Designing a nanobody against ribosome-binding factor A

The target is ribosome-binding factor A from Bacteroidota, a protein that helps the small ribosomal subunit mature. The site is a patch of beta sheet and the loops and helices around it.

Target sequence, possibly one domain of the protein: METKRQQKVARLLQKELAEIFQNETHLTSNQDLITVTQVNISKDLSVVRVFLSIFSTKDKMLTLNLINDKKKEIRFKLGQRIKNQLRAVPELIFYLDDTLDHLENIDNLLKK

Starting nanobody: EVQLVESGGGLVQPGGSLTLSCAASGSISSMNVMAWYRQAPGKKRELVAGINSGGRTLYMDSVKGRFTISRDNAKNSVYLQMNSLRAEDTAVYYCAAVRVSPKVRLYWGQGTLVTVSS

Residues are numbered sequentially along each chain, with no antibody scheme. At the outset, the nanobody's three binding loops share the target's strand residues: CDR1 lies against T35 and F55, CDR2 against L33 and F55, and CDR3 against T35, T37 and F55. CDR2 also meets the target's loop at Q31 and D32, while CDR3 reaches the target's stretch from T99 to E104. Every structure and outcome here is a model's prediction, with nothing measured.

1. Binder G50, in CDR2, only grazes target L33. What happens with G50V? The mutant ranks far lower than the starting design, and the model cannot place it on the target with confidence. Glycine has no side chain, so its faint contact may mean that the space is too tight for anything larger.

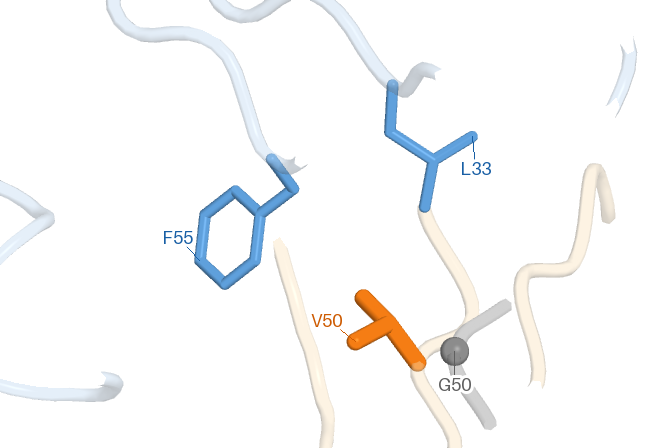
G50V near target L33 and F55, with the old side chain in gray, the new one in orange and target residues in blue. Only one of the repeated predictions is pictured each time, with dashes for its possible hydrogen bonds; the description keeps to bonds found in a majority of the models.

2. In CDR1, binder N32 rests against target T35. How does N32T compare? It ranks about the same, and the starting design stays. Threonine only brushes target T35, and binder R56 loses its hydrogen bond to the backbone of target D32. Apparently neither contact is decisive in this design.

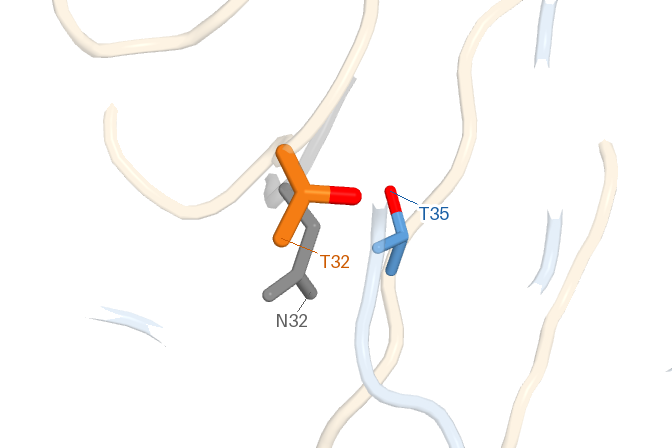
N32T beside target T35.

3. Binder L58, in CDR2, sits among target Q31, D32, L33 and F55. What does the aromatic ring of L58F do here? The mutation is computed to be strongly unfavorable. No reliable arrangement of the complex emerges, perhaps because a broad, rigid ring cannot fit where leucine does.

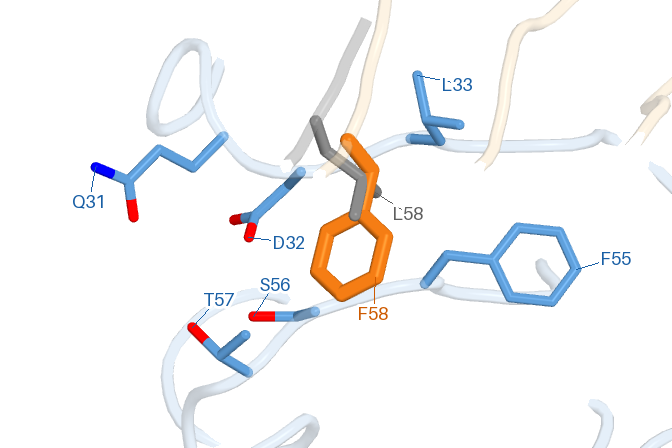
L58F with target Q31, D32, L33, F55, S56 and T57.

4. Binder N32 contacts target T35, binder V33 contacts target F55, and binder R56 lies on target T25 and L33 while hydrogen bonding to the backbone of S29 and D32. What comes of N32T+V33N+R56L? This mutant ranks lower, and its placement is uncertain. Since N32T alone is neutral, suspicion falls on putting a polar group beside target F55 or removing the arginine's hydrogen bonds, though the two cannot be separated.

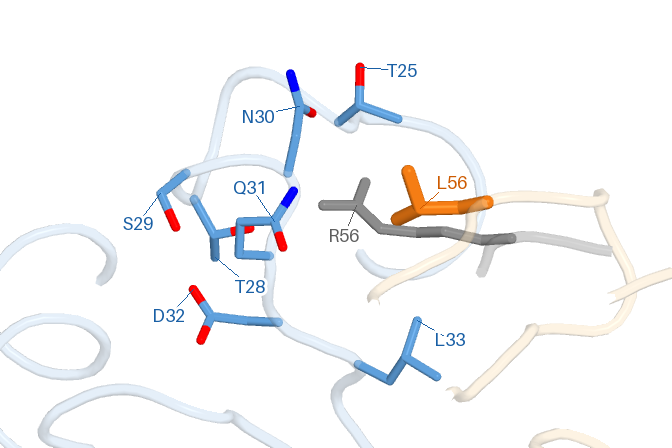
R56L with target T25 and the stretch from T28 to L33.

5. Binder G54, in CDR2, is just within reach of Q22 on a target helix. How does G54L fare? The ranking hardly moves, so the mutation is not kept. Leucine does settle against target Q22, which suggests that there is room here but little to gain from laying a hydrocarbon on a polar side chain.

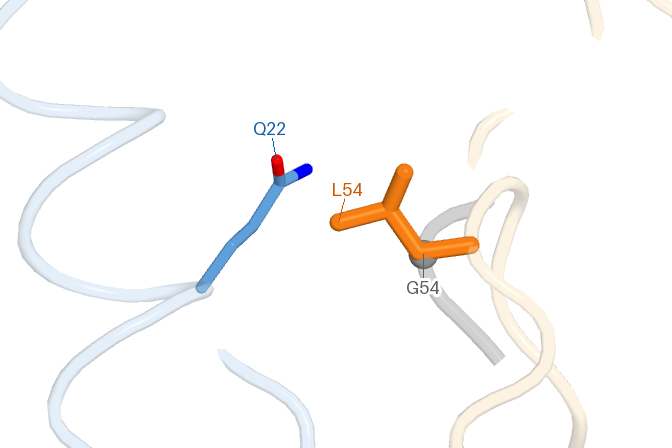
G54L beside target Q22.

6. Binder V98, in CDR3, leans on the hydrophobic target residues F55 and L100. What happens when V98E puts a charge there? It is computed to be strongly favorable, and the mutant becomes the best design so far. Glutamate keeps both contacts, lies against target T35, and hydrogen bonds to target T35 and S53. Elsewhere, binder N32 gains a hydrogen bond to target T35, binder V33 meets target L33, and binder L47 meets target S56. The likely explanation is that glutamate's carbon stem preserves the packing while its carboxylate reaches hydroxyl groups on the sheet.

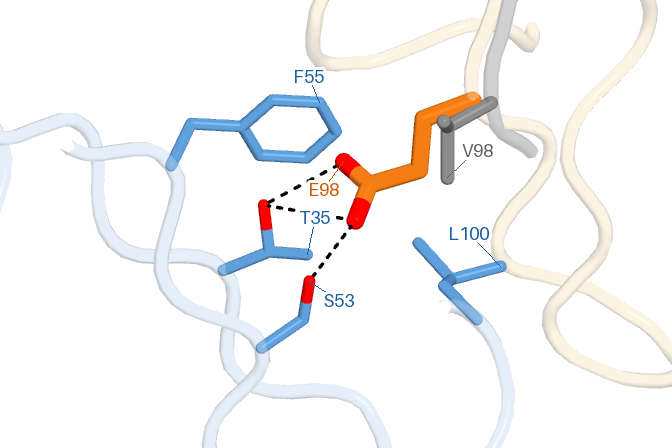
V98E with target T35, S53, F55 and L100.

7. With E98 now in place, binder Y59 in CDR2 makes a glancing contact with target T57. Does removing its hydroxyl with Y59F matter? The mutant ranks level with the best design so far and is set aside. Phenylalanine only skims target Q31 and T57, consistent with a position at the margin of the interface.

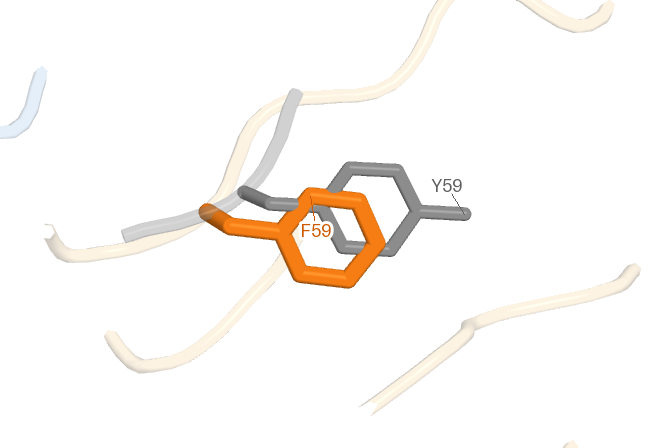
Y59F, with no target residue close enough to be drawn.

8. Binder V100, in CDR3, lies against target T35. How does the polar side chain of V100N do next to that threonine? It ranks lower. Asparagine still touches target T35 but adds no hydrogen bond, and the contacts alone do not explain the drop.

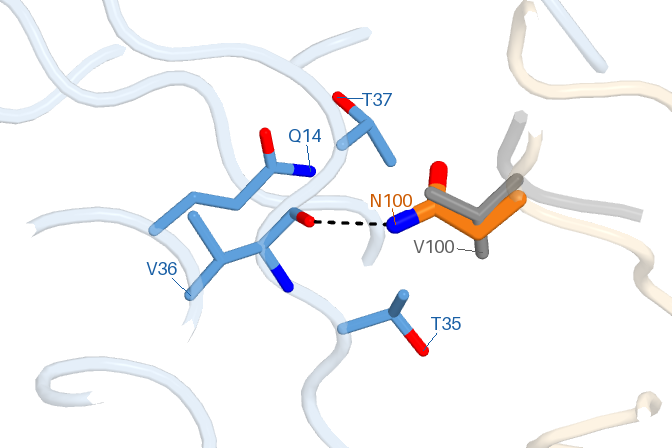
V100N with target Q14, T35, V36 and T37.

9. Binder G50 still has only a faint contact with target L33. What about G50F in this design? The result is computed to be strongly unfavorable, with no dependable model of the complex. As with valine, crowding is a plausible cause, even though the nearby target surface is hydrophobic.

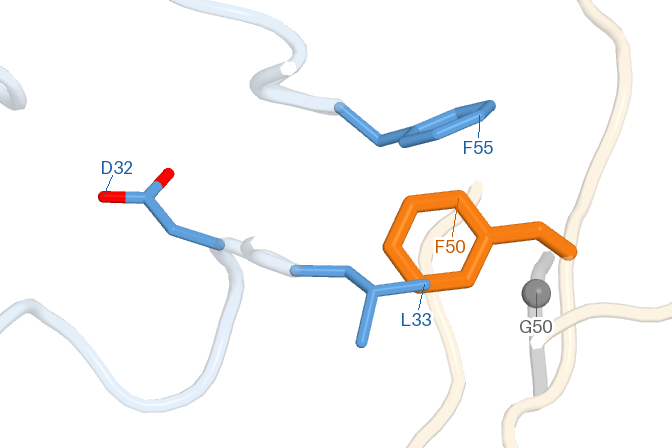
G50F near target D32, L33 and F55.

10. Binder L58 remains against target Q31, D32, L33 and F55. Where does L58Q, similar in size but polar, land? It ranks far below the best design so far. Glutamine keeps contact with target Q31, L33 and F55 and hydrogen bonds to the F55 backbone, but lets go of D32. Binder N32 also loses its hydrogen bond to target T35, and binder V100 and W108 come away from target T35 and E104, respectively. The new bond apparently cannot make up for leucine's hydrophobic fit and the losses elsewhere.

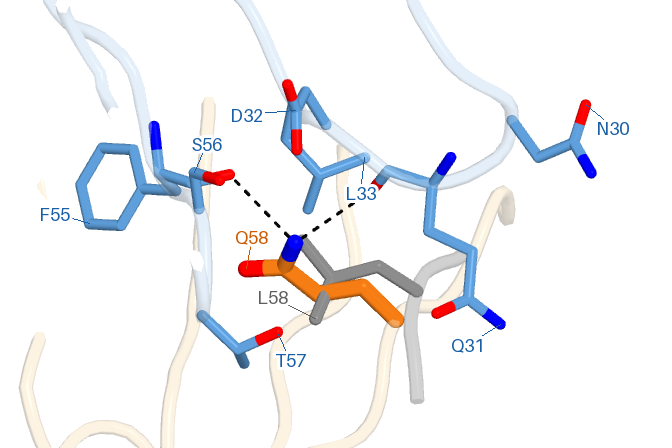
L58Q with target N30 to L33 and F55 to T57.

11. Binder G50 and G54 lightly touch target L33 and Q22, respectively, while binder V104 in CDR3 rests on target T37, T99 and L100. What does G50I+G54Q+V104R give? The combination is computed to be strongly unfavorable, and its contacts cannot be read with confidence. The earlier mutants at position 50 make isoleucine a likely cause, although the long, charged arginine may contribute.

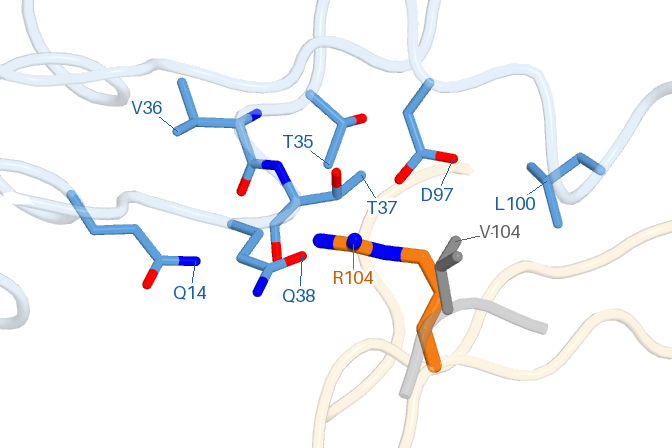
V104R laid onto the earlier design's pose, with target residues including T37, D97 and L100.

12. Binder G54 grazes target Q22, binder Y59 grazes target T57, and binder R99 in CDR3 has no consistent partner on the target. How does G54Q+Y59F+R99E turn out? It ranks higher and becomes the best design so far, carrying all three mutations forward alongside V98E. Q54 and F59 remain marginal contacts, and E99 still has no steady one. Binder R56 gains a hydrogen bond to the backbone of target Q22, and binder V104 meets target D97, while binder E98 loses its contacts with target T35 and L100. Y59F alone is neutral, so G54Q, R99E or the combination may be adjusting how the loops sit, but no single mutation can take the credit.

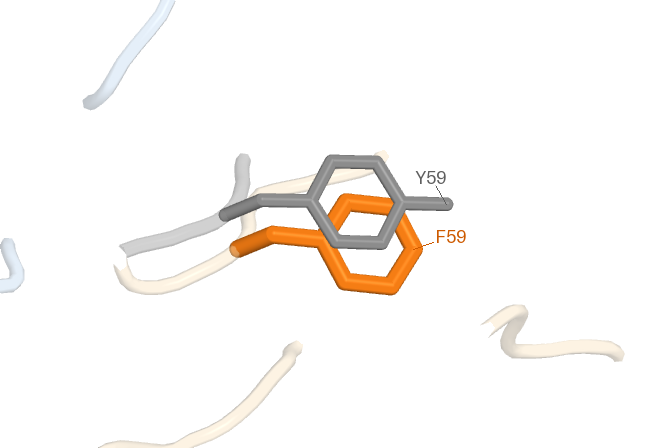
Y59F in the triple mutant, with no target residue near enough to be drawn.

13. Binder V33 now lies against target L33 and F55, binder G50 brushes target L33, and binder V104 sits on target T37 and D97. What is the effect of V33L+G50E+V104I? The mutant falls far down the ranking, and the model finds no convincing way to seat it. A side chain at position 50 is again suspect, though enlarging either valine could also disturb the fit.

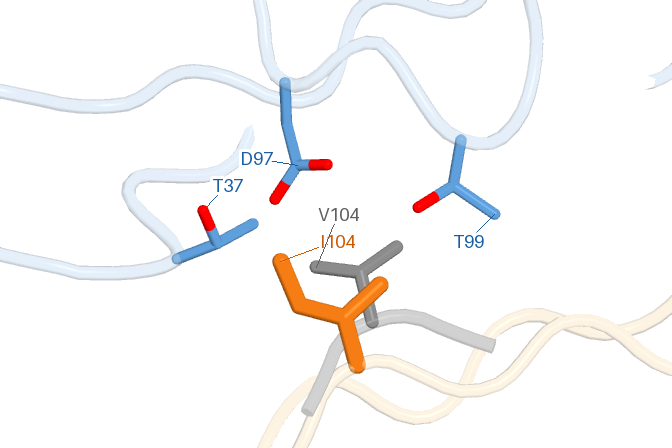
V104I laid onto the earlier design's pose, with target T37, D97 and T99.

14. Binder V33 touches target L33 and F55, binder F59 skims target Q31 and T57, and binder L106 in CDR3 rests on target F55. What about V33I+F59Y+L106Y? Together they are computed to be unfavorable. Positions 33 and 59 keep their partners, while Y106 lies on target T99, L100 and L103 instead of F55. Binder E98 regains its hydrogen bond and packing with target T35, and binder V104 loses target D97. A wider spread of contacts evidently need not mean a better fit, and the cause cannot be assigned from this mutant alone.

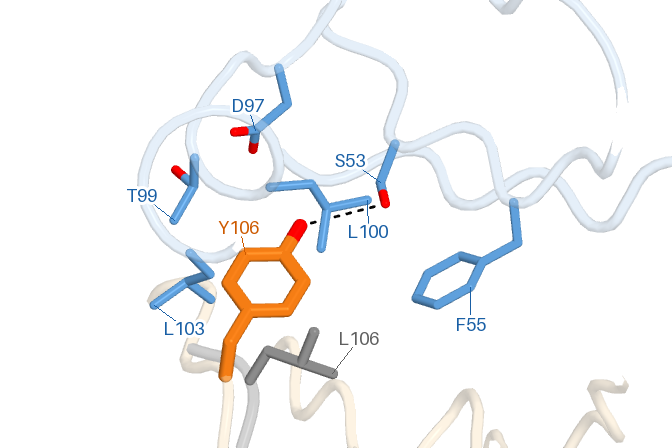
L106Y with target S53, F55, D97, T99, L100 and L103.

15. Binder V104 contacts the polar target residues T37 and D97. How does V104Q suit those neighbors? It ranks far lower, leaving no trustworthy picture of the complex. A compact, branched valine may fit this spot in a way that a longer, flexible polar side chain cannot.

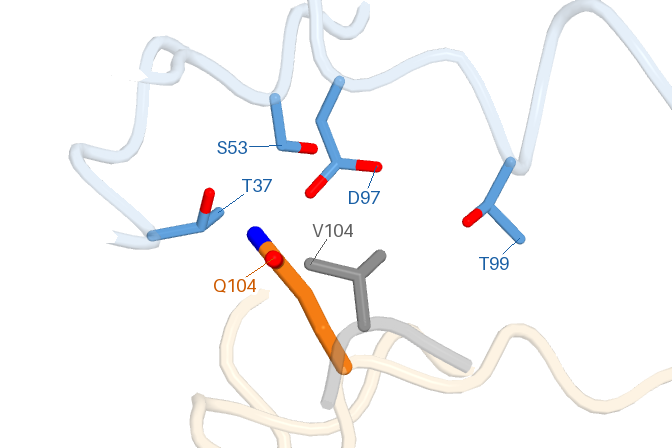
V104Q laid onto the earlier design's pose, with target T37, S53, D97 and T99.

16. In CDR2, binder I51 just reaches target L33, binder L58 nestles against target Q31, D32, L33 and T57, and binder F59 brushes target Q31 and T57. What follows from I51L+L58H+F59L? The set is computed to be strongly unfavorable, and its position on the target is unresolved. Losing L58 is the likeliest reason, given the results with phenylalanine and glutamine, but the other two mutations are not tested alone.

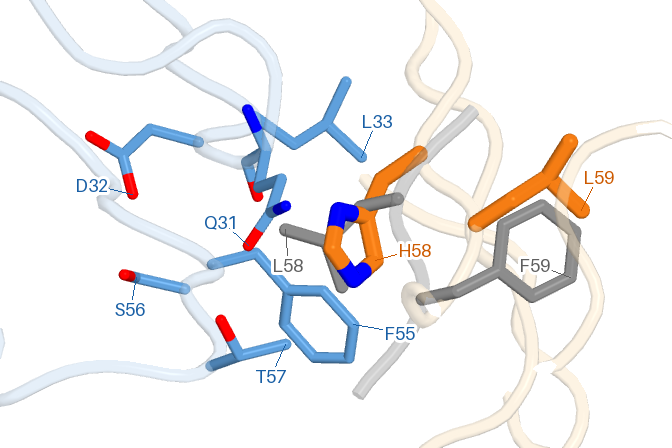
L58H and F59L with target Q31 to L33 and F55 to T57.

17. Binder V33 sits against target L33 and F55. What does V33I, just one carbon larger, do by itself? It ranks far lower than the best design so far. Isoleucine keeps both partners, binder E98 regains its hydrogen bond to target T35, and binder E98 and V104 both reach target L100. However, binder L58 loses target D32 and binder V104 loses target D97. The extra bulk may shift the whole interface, though these contacts do not clearly explain so large a drop. The milder result in mutant 14 suggests that its other mutations partly offset this one.

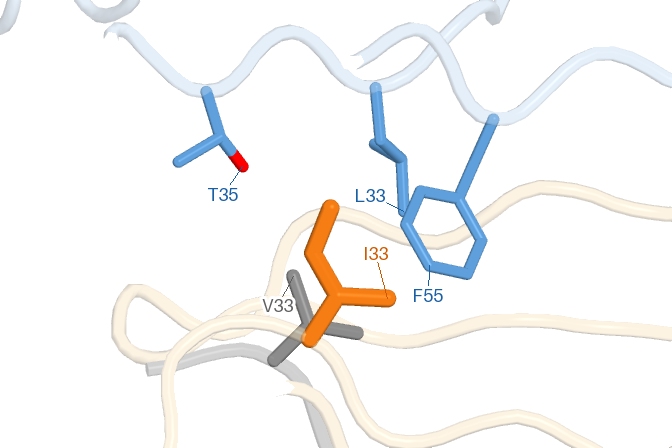
V33I with target L33, T35 and F55.

The best design overall is mutant 12, which differs from the start by G54Q+Y59F+V98E+R99E. It ranks far higher than the starting nanobody, and its interface is predicted with moderate confidence.

Final sequence: EVQLVESGGGLVQPGGSLTLSCAASGSISSMNVMAWYRQAPGKKRELVAGINSQGRTLFMDSVKGRFTISRDNAKNSVYLQMNSLRAEDTAVYYCAAEEVSPKVRLYWGQGTLVTVSS

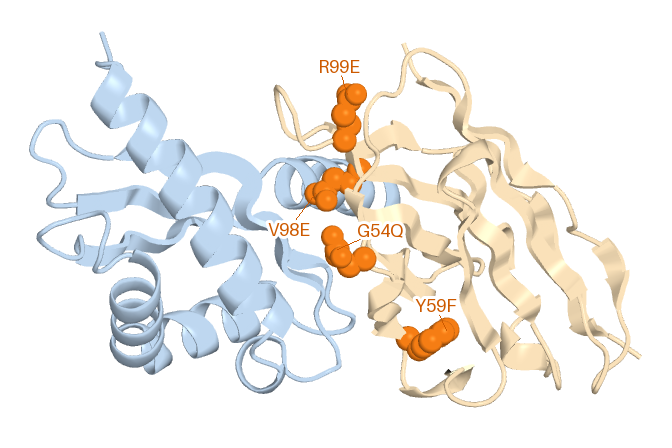
The final complex, with the target in pale blue, the binder in pale orange and the side chains that differ from the start as orange spheres.

What, then, does this target want from a binder? The predictions favor a close hydrophobic fit around target L33 and F55, supplied by binder V33, L47, L58 and L106, with binder V100 and V104 against target T37. They also favor polar partners for the sheet's hydroxyl groups. Glutamate at binder position 98 is the one mutation shown to help by itself, and in the final model it lies on target F55 while hydrogen bonding to target S53. Binder N32 bonds to target T35, and binder R56 to the backbone of target Q22. The marginal binder positions 54 and 59 tolerate some change, and Q54, F59 and E99 are favored as a group.

The predictions also favor keeping binder G50, since every mutant with a side chain there ranks far lower. They argue against an aromatic or polar replacement for L58, against even slightly more bulk at V33, and against amide side chains in place of V100 or V104. On this surface, an added contact or hydrogen bond is a poor guide unless the surrounding fit is preserved.